Mutations in a minibinder against a bacterial acylphosphatase

Target, a bacterial acylphosphatase: MGGDVKKSVRVLISGRVQGVWFRQSAADRANELGLAGWVRNRYAGEVEGLFEGEENALQKMLEWCERGPPRARVDFVEKSFGEAQGLRPPVTVKESA

Starting binder: SMSRGELEARRAEIEAQRAVLREKMNAVNSRLSQQLIANAGSPEAVAAIEQMMEEVRQMPKVEMDELNAELDEVEAQLAQ

A model of the two together, with the target as the first chain:
């Protein structure tokens, strides 16, 4: 139905989100949803991600980001939508920045 | 001093306040994203909107820090 419409979203997730398995859990969830992209820690303490895929899968990913893994305490999820870049699965964990 | 029941109720209240603040920030970010799209042809407008986004985000972040400090205290008491 809308399965071929690819979107891109960049997220910046703040809170108690580092040291709680956030990056790997996010990558695992995004890969379950068939998304492409990456996640990484930011030196300032956030988790940053770029996710690309079908709009429905992106919305489910954004919903997951609001909670994160069990040990996380997510304060804010800042979102920036954009055009898909044609990335391919899987979502990977990148070096910190 | 607060009982366990009172601490649990306070924790729930703080979590509800945090949820409201998250939703306010989500709405701000969504509105500003729409403004960026609408003004994409003007680099000066984009820069101004991005600066305003930074300013608007600061008060909710301060409020969240305050809620988290109280939440940490409540959780520390519950762990005793």

All structures and binding outcomes described here were computed predictions, and none was measured in the laboratory.

1. The first mutant carried M64L. Met64, in the binder's second helix, had packed against the target's Asp75 and Phe76. Following M64L, the complex showed severely impaired predicted binding. No reliable binding pose emerged. Leucine is also hydrophobic, but its shorter, branched chain probably could not follow this surface as flexible methionine had.

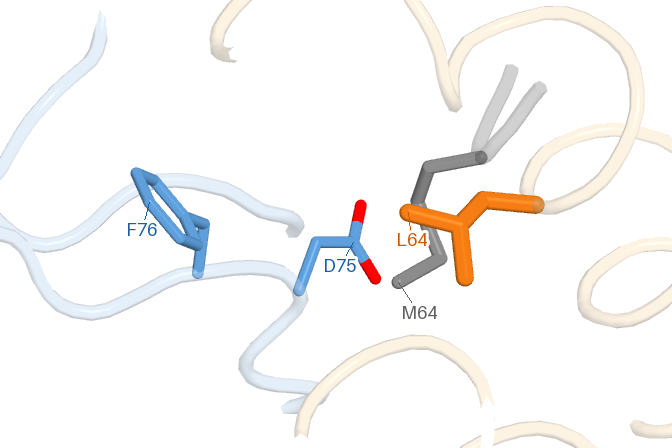
M64L near the target's Asp75 and Phe76, with the old side chain in gray, the new one in orange and target residues in blue. Dashes in these pictures mark polar contacts in a single prediction; the text follows the consensus of the predictions, so the two can differ.

2. R18Q altered the first helix, where Arg18 had formed a salt bridge with the target's Asp75, hydrogen-bonded to the Val74 backbone and lain against Arg73 despite their like charges. When R18Q was applied, predicted contact weakened sharply. The mutant could not be placed with confidence. Glutamine can donate hydrogen bonds, but presumably lacked the charge and reach needed here.

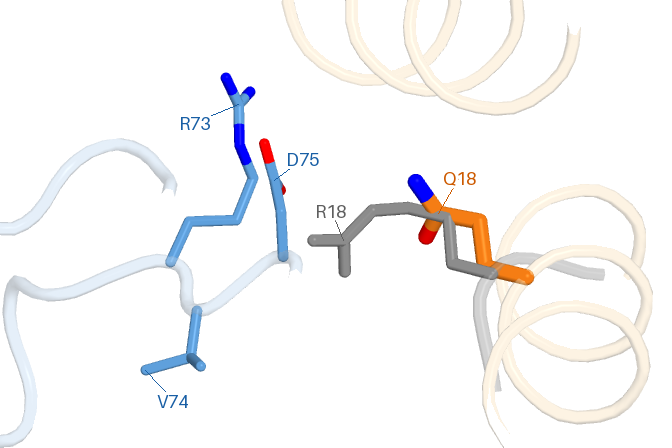
R18Q, overlaid on the parent's pose, with the target's Arg73, Val74 and Asp75.

3. R57T replaced a second-helix arginine that had packed against the target's Glu78 and formed a salt bridge with it. Given R57T, the binder was expected to bind worse. Thr57 made no consistent target contact, most likely because a short, neutral side chain could neither reach the carboxylate nor balance its charge.

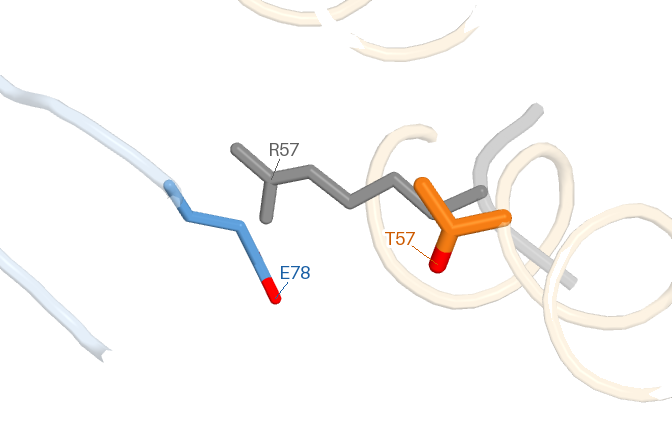
R57T beside the target's Glu78.

4. R18I put a hydrophobic residue in place of the arginine that met the target's Arg73, Val74 and Asp75. Following R18I, modelled binding was greatly impaired. No dependable pose was found. Isoleucine's side chain offers neither a charge nor a hydrogen bond, which suggested that packing alone was insufficient here.

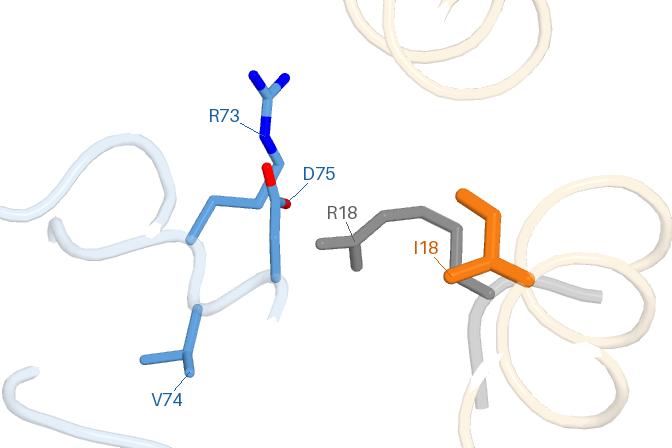
R18I, superimposed on the parent's pose, near the target's Arg73, Val74 and Asp75.

5. M64Q exchanged the methionine lying on the target's Asp75 and Phe76 for a polar residue of similar length. When it was applied, computed binding fell steeply. The binder's placement became uncertain. Taken with the leucine mutant, this implied that the site needed a side chain both unbranched and nonpolar.

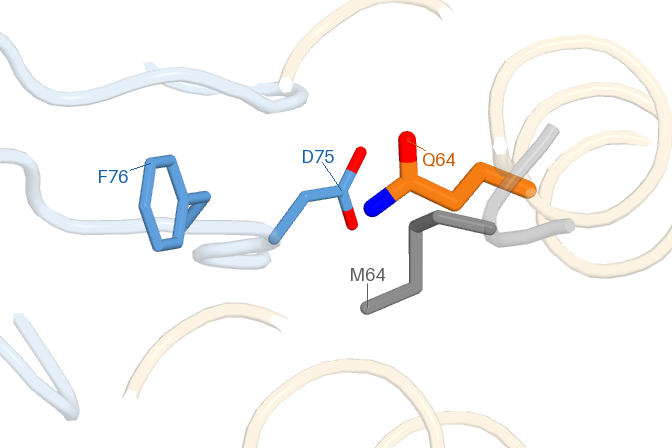
M64Q with the target's Asp75 and Phe76.

6. R18H substituted an imidazole for the group that bonded to the target's Asp75 and Val74 backbone. With R18H, the binder was predicted to bind far worse. It had no well-defined pose. Histidine is shorter and mostly neutral, so it probably shared the shortcomings of glutamine and isoleucine.

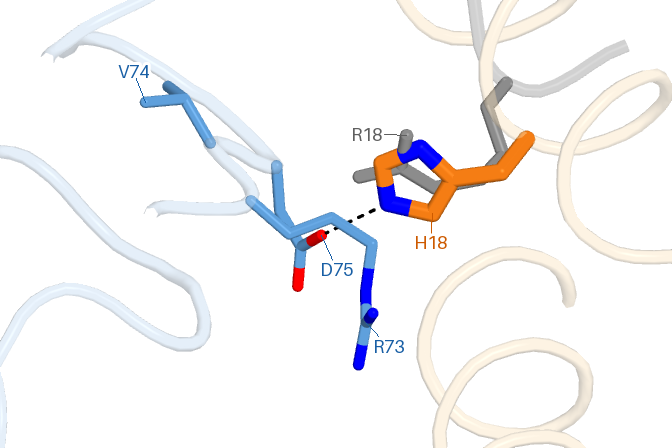
R18H near the target's Arg73, Val74 and Asp75.

7. R57N placed a small amide where arginine had paired with the target's Glu78. Following R57N, the complex showed a large predicted loss of binding. No trustworthy pose remained. Like threonine, asparagine could not supply the salt bridge, although the contacts did not explain why it fared worse.

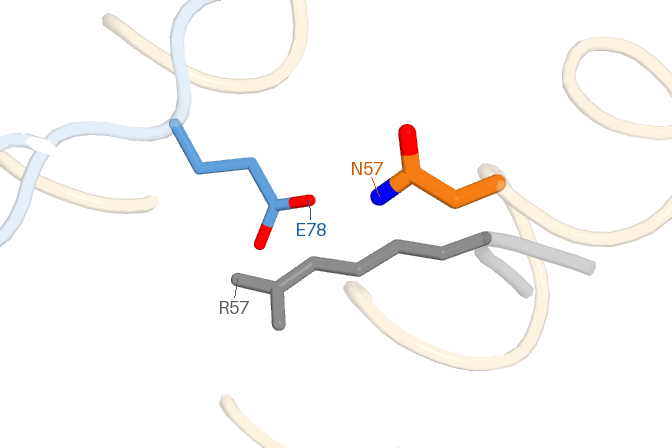
R57N beside the target's Glu78.

8. R22G removed a first-helix side chain. Arg22 had formed a salt bridge with the target's Glu66 near the like-charged Arg67, hydrogen-bonded to the Val74 backbone and packed on Asp75. When R22G was applied, modelled contact weakened drastically. The mutant lacked a credible pose. Glycine gave up the side chain's interactions and may also have loosened the helix.

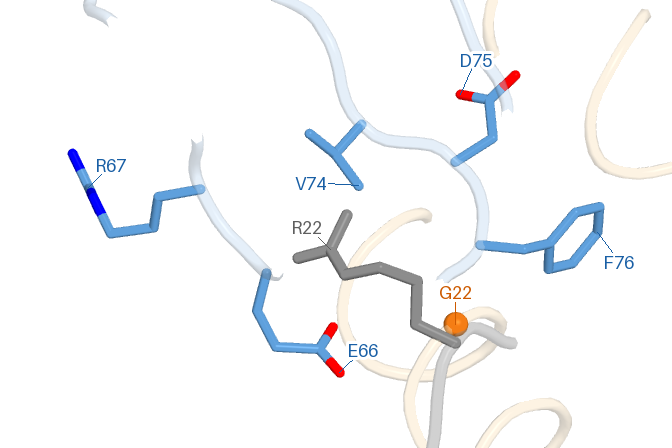
R22G with the target's Glu66, Arg67, Val74, Asp75 and Phe76.

9. V62A shortened a second-helix residue that had no lasting contact with the target. Given V62A, the binder was expected to bind better, and this mutant became the parent sequence. Ala62 made no steady contact either, so the position's own contacts did not explain the gain. Alanine suits helices better than β-branched valine, and may have helped position the binding face.

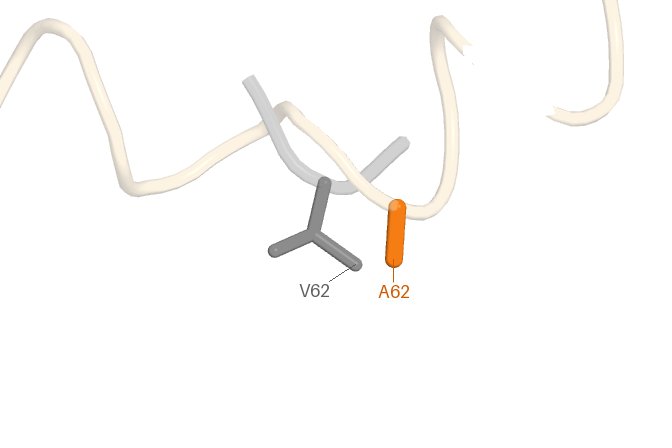
V62A, with no target residue close enough to be drawn.

10. P60A changed a proline in the same helix, also without steady target contact. Following P60A, predicted binding was essentially unchanged, and the mutation was not kept. Ala60 packed on the target's Phe76, which also gained contact with the binder's Leu21, Arg22 and Met64. Losses involving the binder's Asn29, Ser33 and Met53 may have offset these gains.

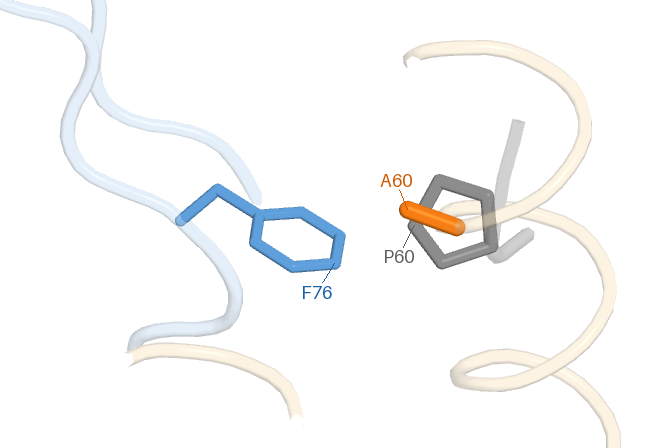
P60A near the target's Phe76.

11. N29M replaced a first-helix asparagine that, in the parent sequence, packed on the target's Phe76 and Glu78 and hydrogen-bonded to the Lys79 backbone. When N29M was applied, computed contact weakened. Met29 only grazed Glu78, and the binder's Ser33 lost its hydrogen bond to the target's Phe81 backbone. A small amide probably fitted this strand better than a longer, nonpolar chain.

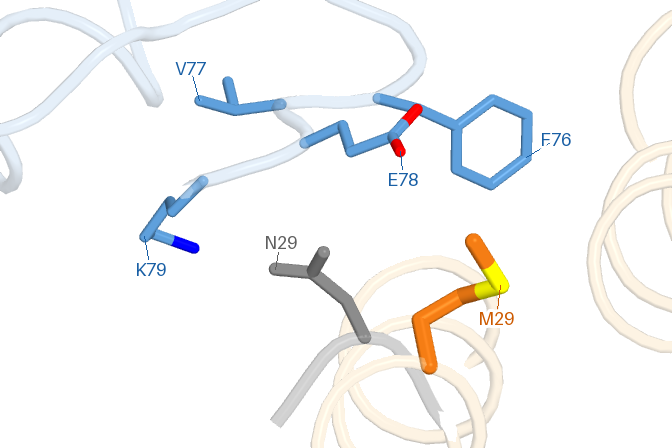
N29M alongside the target's Phe76, Val77, Glu78 and Lys79.

12. N29H offered a polar ring in place of the amide bonded to the target's Lys79 backbone. Carrying N29H, the binder was predicted to bind worse. His29 still packed on Glu78, but the backbone bond was gone, as was that of the binder's Ser33. Polarity apparently did not suffice without asparagine's size and geometry.

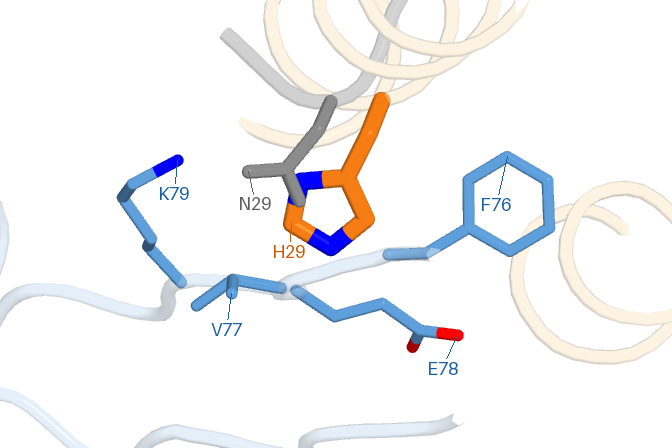
N29H with the target's Phe76, Val77, Glu78 and Lys79.

13. S33T added a methyl group to the first-helix serine that hydrogen-bonded to the target's Phe81 backbone. Following S33T, the complex showed greatly impaired predicted binding. Thr33 made no stable contact, and the binder's Asn29 lost its hold on the target's Phe76, Glu78 and Lys79. Since the hydroxyl remained, the branch was the likely obstacle to a close approach.

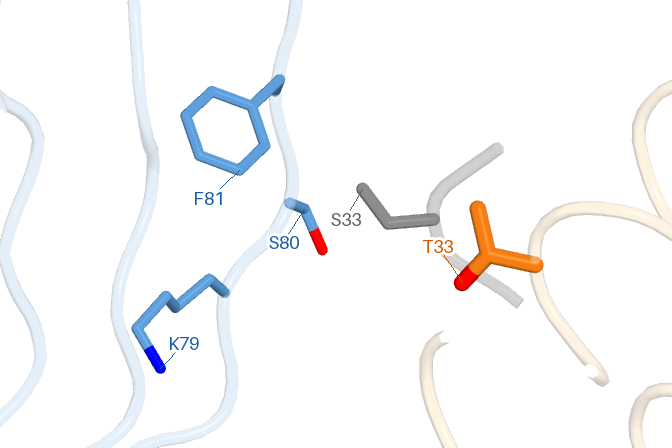
S33T near the target's Lys79, Ser80 and Phe81.

14. S33I put a larger, nonpolar branch where serine had met the target's Phe81 backbone. When it was applied, modelled binding dropped sharply. Ile33 had no persistent target contact, and the binder's Asn29 again stopped packing on Phe76 and Glu78. Both substitutions pointed to a site with little room for branching.

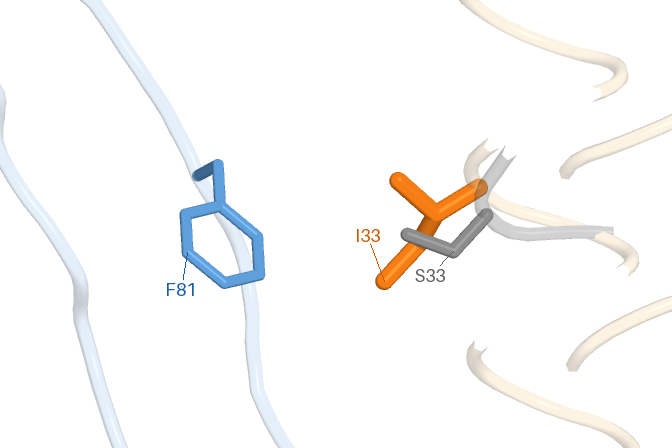
S33I near the target's Phe81, with the earlier binder laid onto the new pose.

15. M25F introduced an aromatic ring into the first helix, where Met25 had packed on the target's Phe76. Given M25F, the binder was expected to bind better, and the mutation joined V62A in the parent sequence. Phe25 lay across the target's Phe76, Val77 and Glu78, and the binder's Arg22 and Pro60 also closed on Phe76, although Asn29 and Arg57 each lost some packing. The broad ring probably covered the strand more fully.

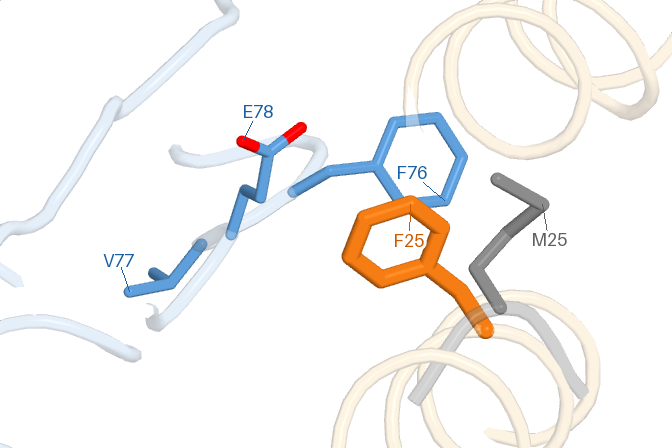
M25F with the target's Phe76, Val77 and Glu78.

16. N68I replaced a second-helix asparagine that hydrogen-bonded to the target's Arg73 and Asp75 and packed on Arg73. Following N68I, predicted binding was severely impaired. No convincing pose was obtained. An amide can both accept and donate hydrogen bonds, whereas isoleucine presumably left these charged groups without a partner.

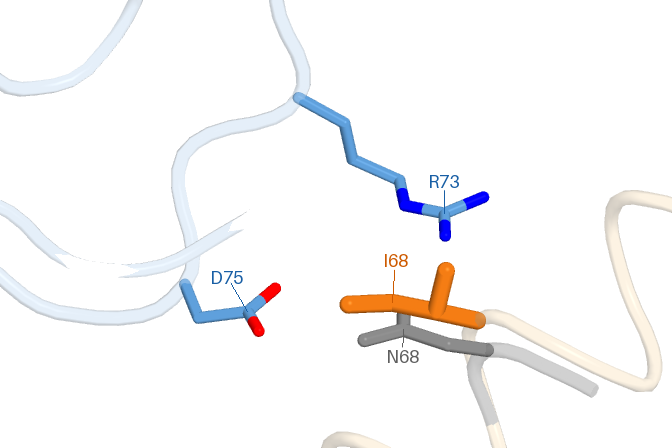
N68I, overlaid on the parent's pose, with the target's Arg73 and Asp75.

17. M53L changed a second-helix methionine that rested on the target's Glu78. When M53L was applied, computed contact weakened greatly. Leu53 made no steady contact, the binder's Ser33 and Ile37 parted from the target's Phe81, and its Asn68 lost a hydrogen bond to Arg73. Methionine's reach may have helped seat the whole binder.

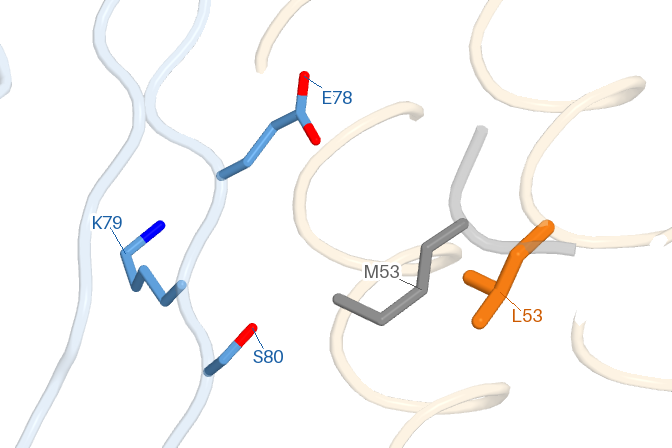
M53L near the target's Glu78, Lys79 and Ser80.

18. F25H substituted a smaller, polar ring for the one covering the target's Phe76, Val77 and Glu78. With F25H, the binder was predicted to bind far worse. His25 still packed on Phe76 and hydrogen-bonded to Glu78, but it left Val77, and the binder's Ser33 and Met53 lost contacts. Broad nonpolar coverage evidently mattered more than an added hydrogen bond.

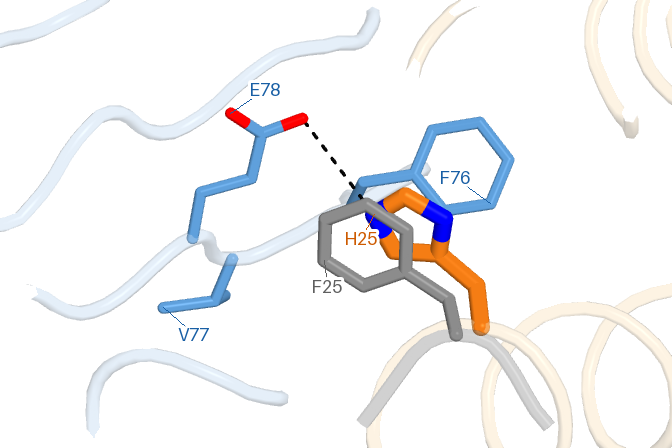
F25H alongside the target's Phe76, Val77 and Glu78.

19. N29Y placed a bulky phenol where asparagine packed on the target's Glu78 and bonded to the Lys79 backbone. Following N29Y, the complex showed impaired predicted binding. The binder adopted a different pose, with Tyr29 hydrogen-bonded to the target's Arg73. As with methionine and histidine, the larger side chain probably could not reproduce asparagine's close fit.

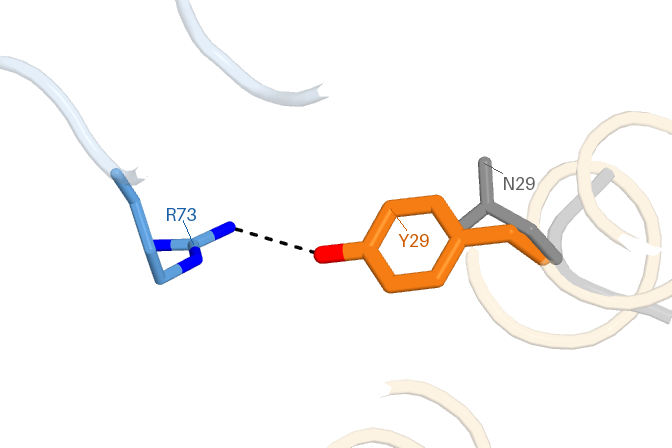
N29Y near the target's Arg73, with the earlier binder laid onto the new pose.

The best design carried M25F+V62A. It was predicted to bind far better than the starting binder, with a confidently modelled interface.

Final binder: SMSRGELEARRAEIEAQRAVLREKFNAVNSRLSQQLIANAGSPEAVAAIEQMMEEVRQMPKAEMDELNAELDEVEAQLAQ

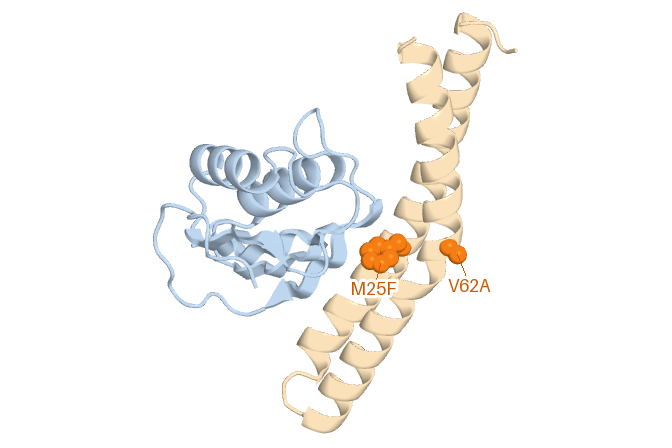
The final complex, with the target in pale blue, the binder in pale orange and the side chains that differ from the start as orange spheres.

The predictions favored a binder that covered the target's Phe76 with nonpolar side chains and matched the charges and backbone groups around it. Phenylalanine at binder position 25 and methionine at 64 supplied that cover, joined by Leu21 and Pro60, while Met53 packed on the target's Glu78. Long, positive arginines were preferred at binder positions 18, 22 and 57, pairing with the target's Asp75, Glu66 and Glu78, respectively. Small polar residues suited the remaining tested contacts: Asn29 and Ser33 for the target's backbone at Lys79 and Phe81, and Asn68 for its Arg73 and Asp75. Away from the interface, alanine was favored over valine at 62. The changes to avoid were shortening or neutralizing the arginines, placing polar groups at 25 or 64, exchanging Met53 or Met64 for leucine, making position 68 nonpolar, and adding bulk at 29 or 33.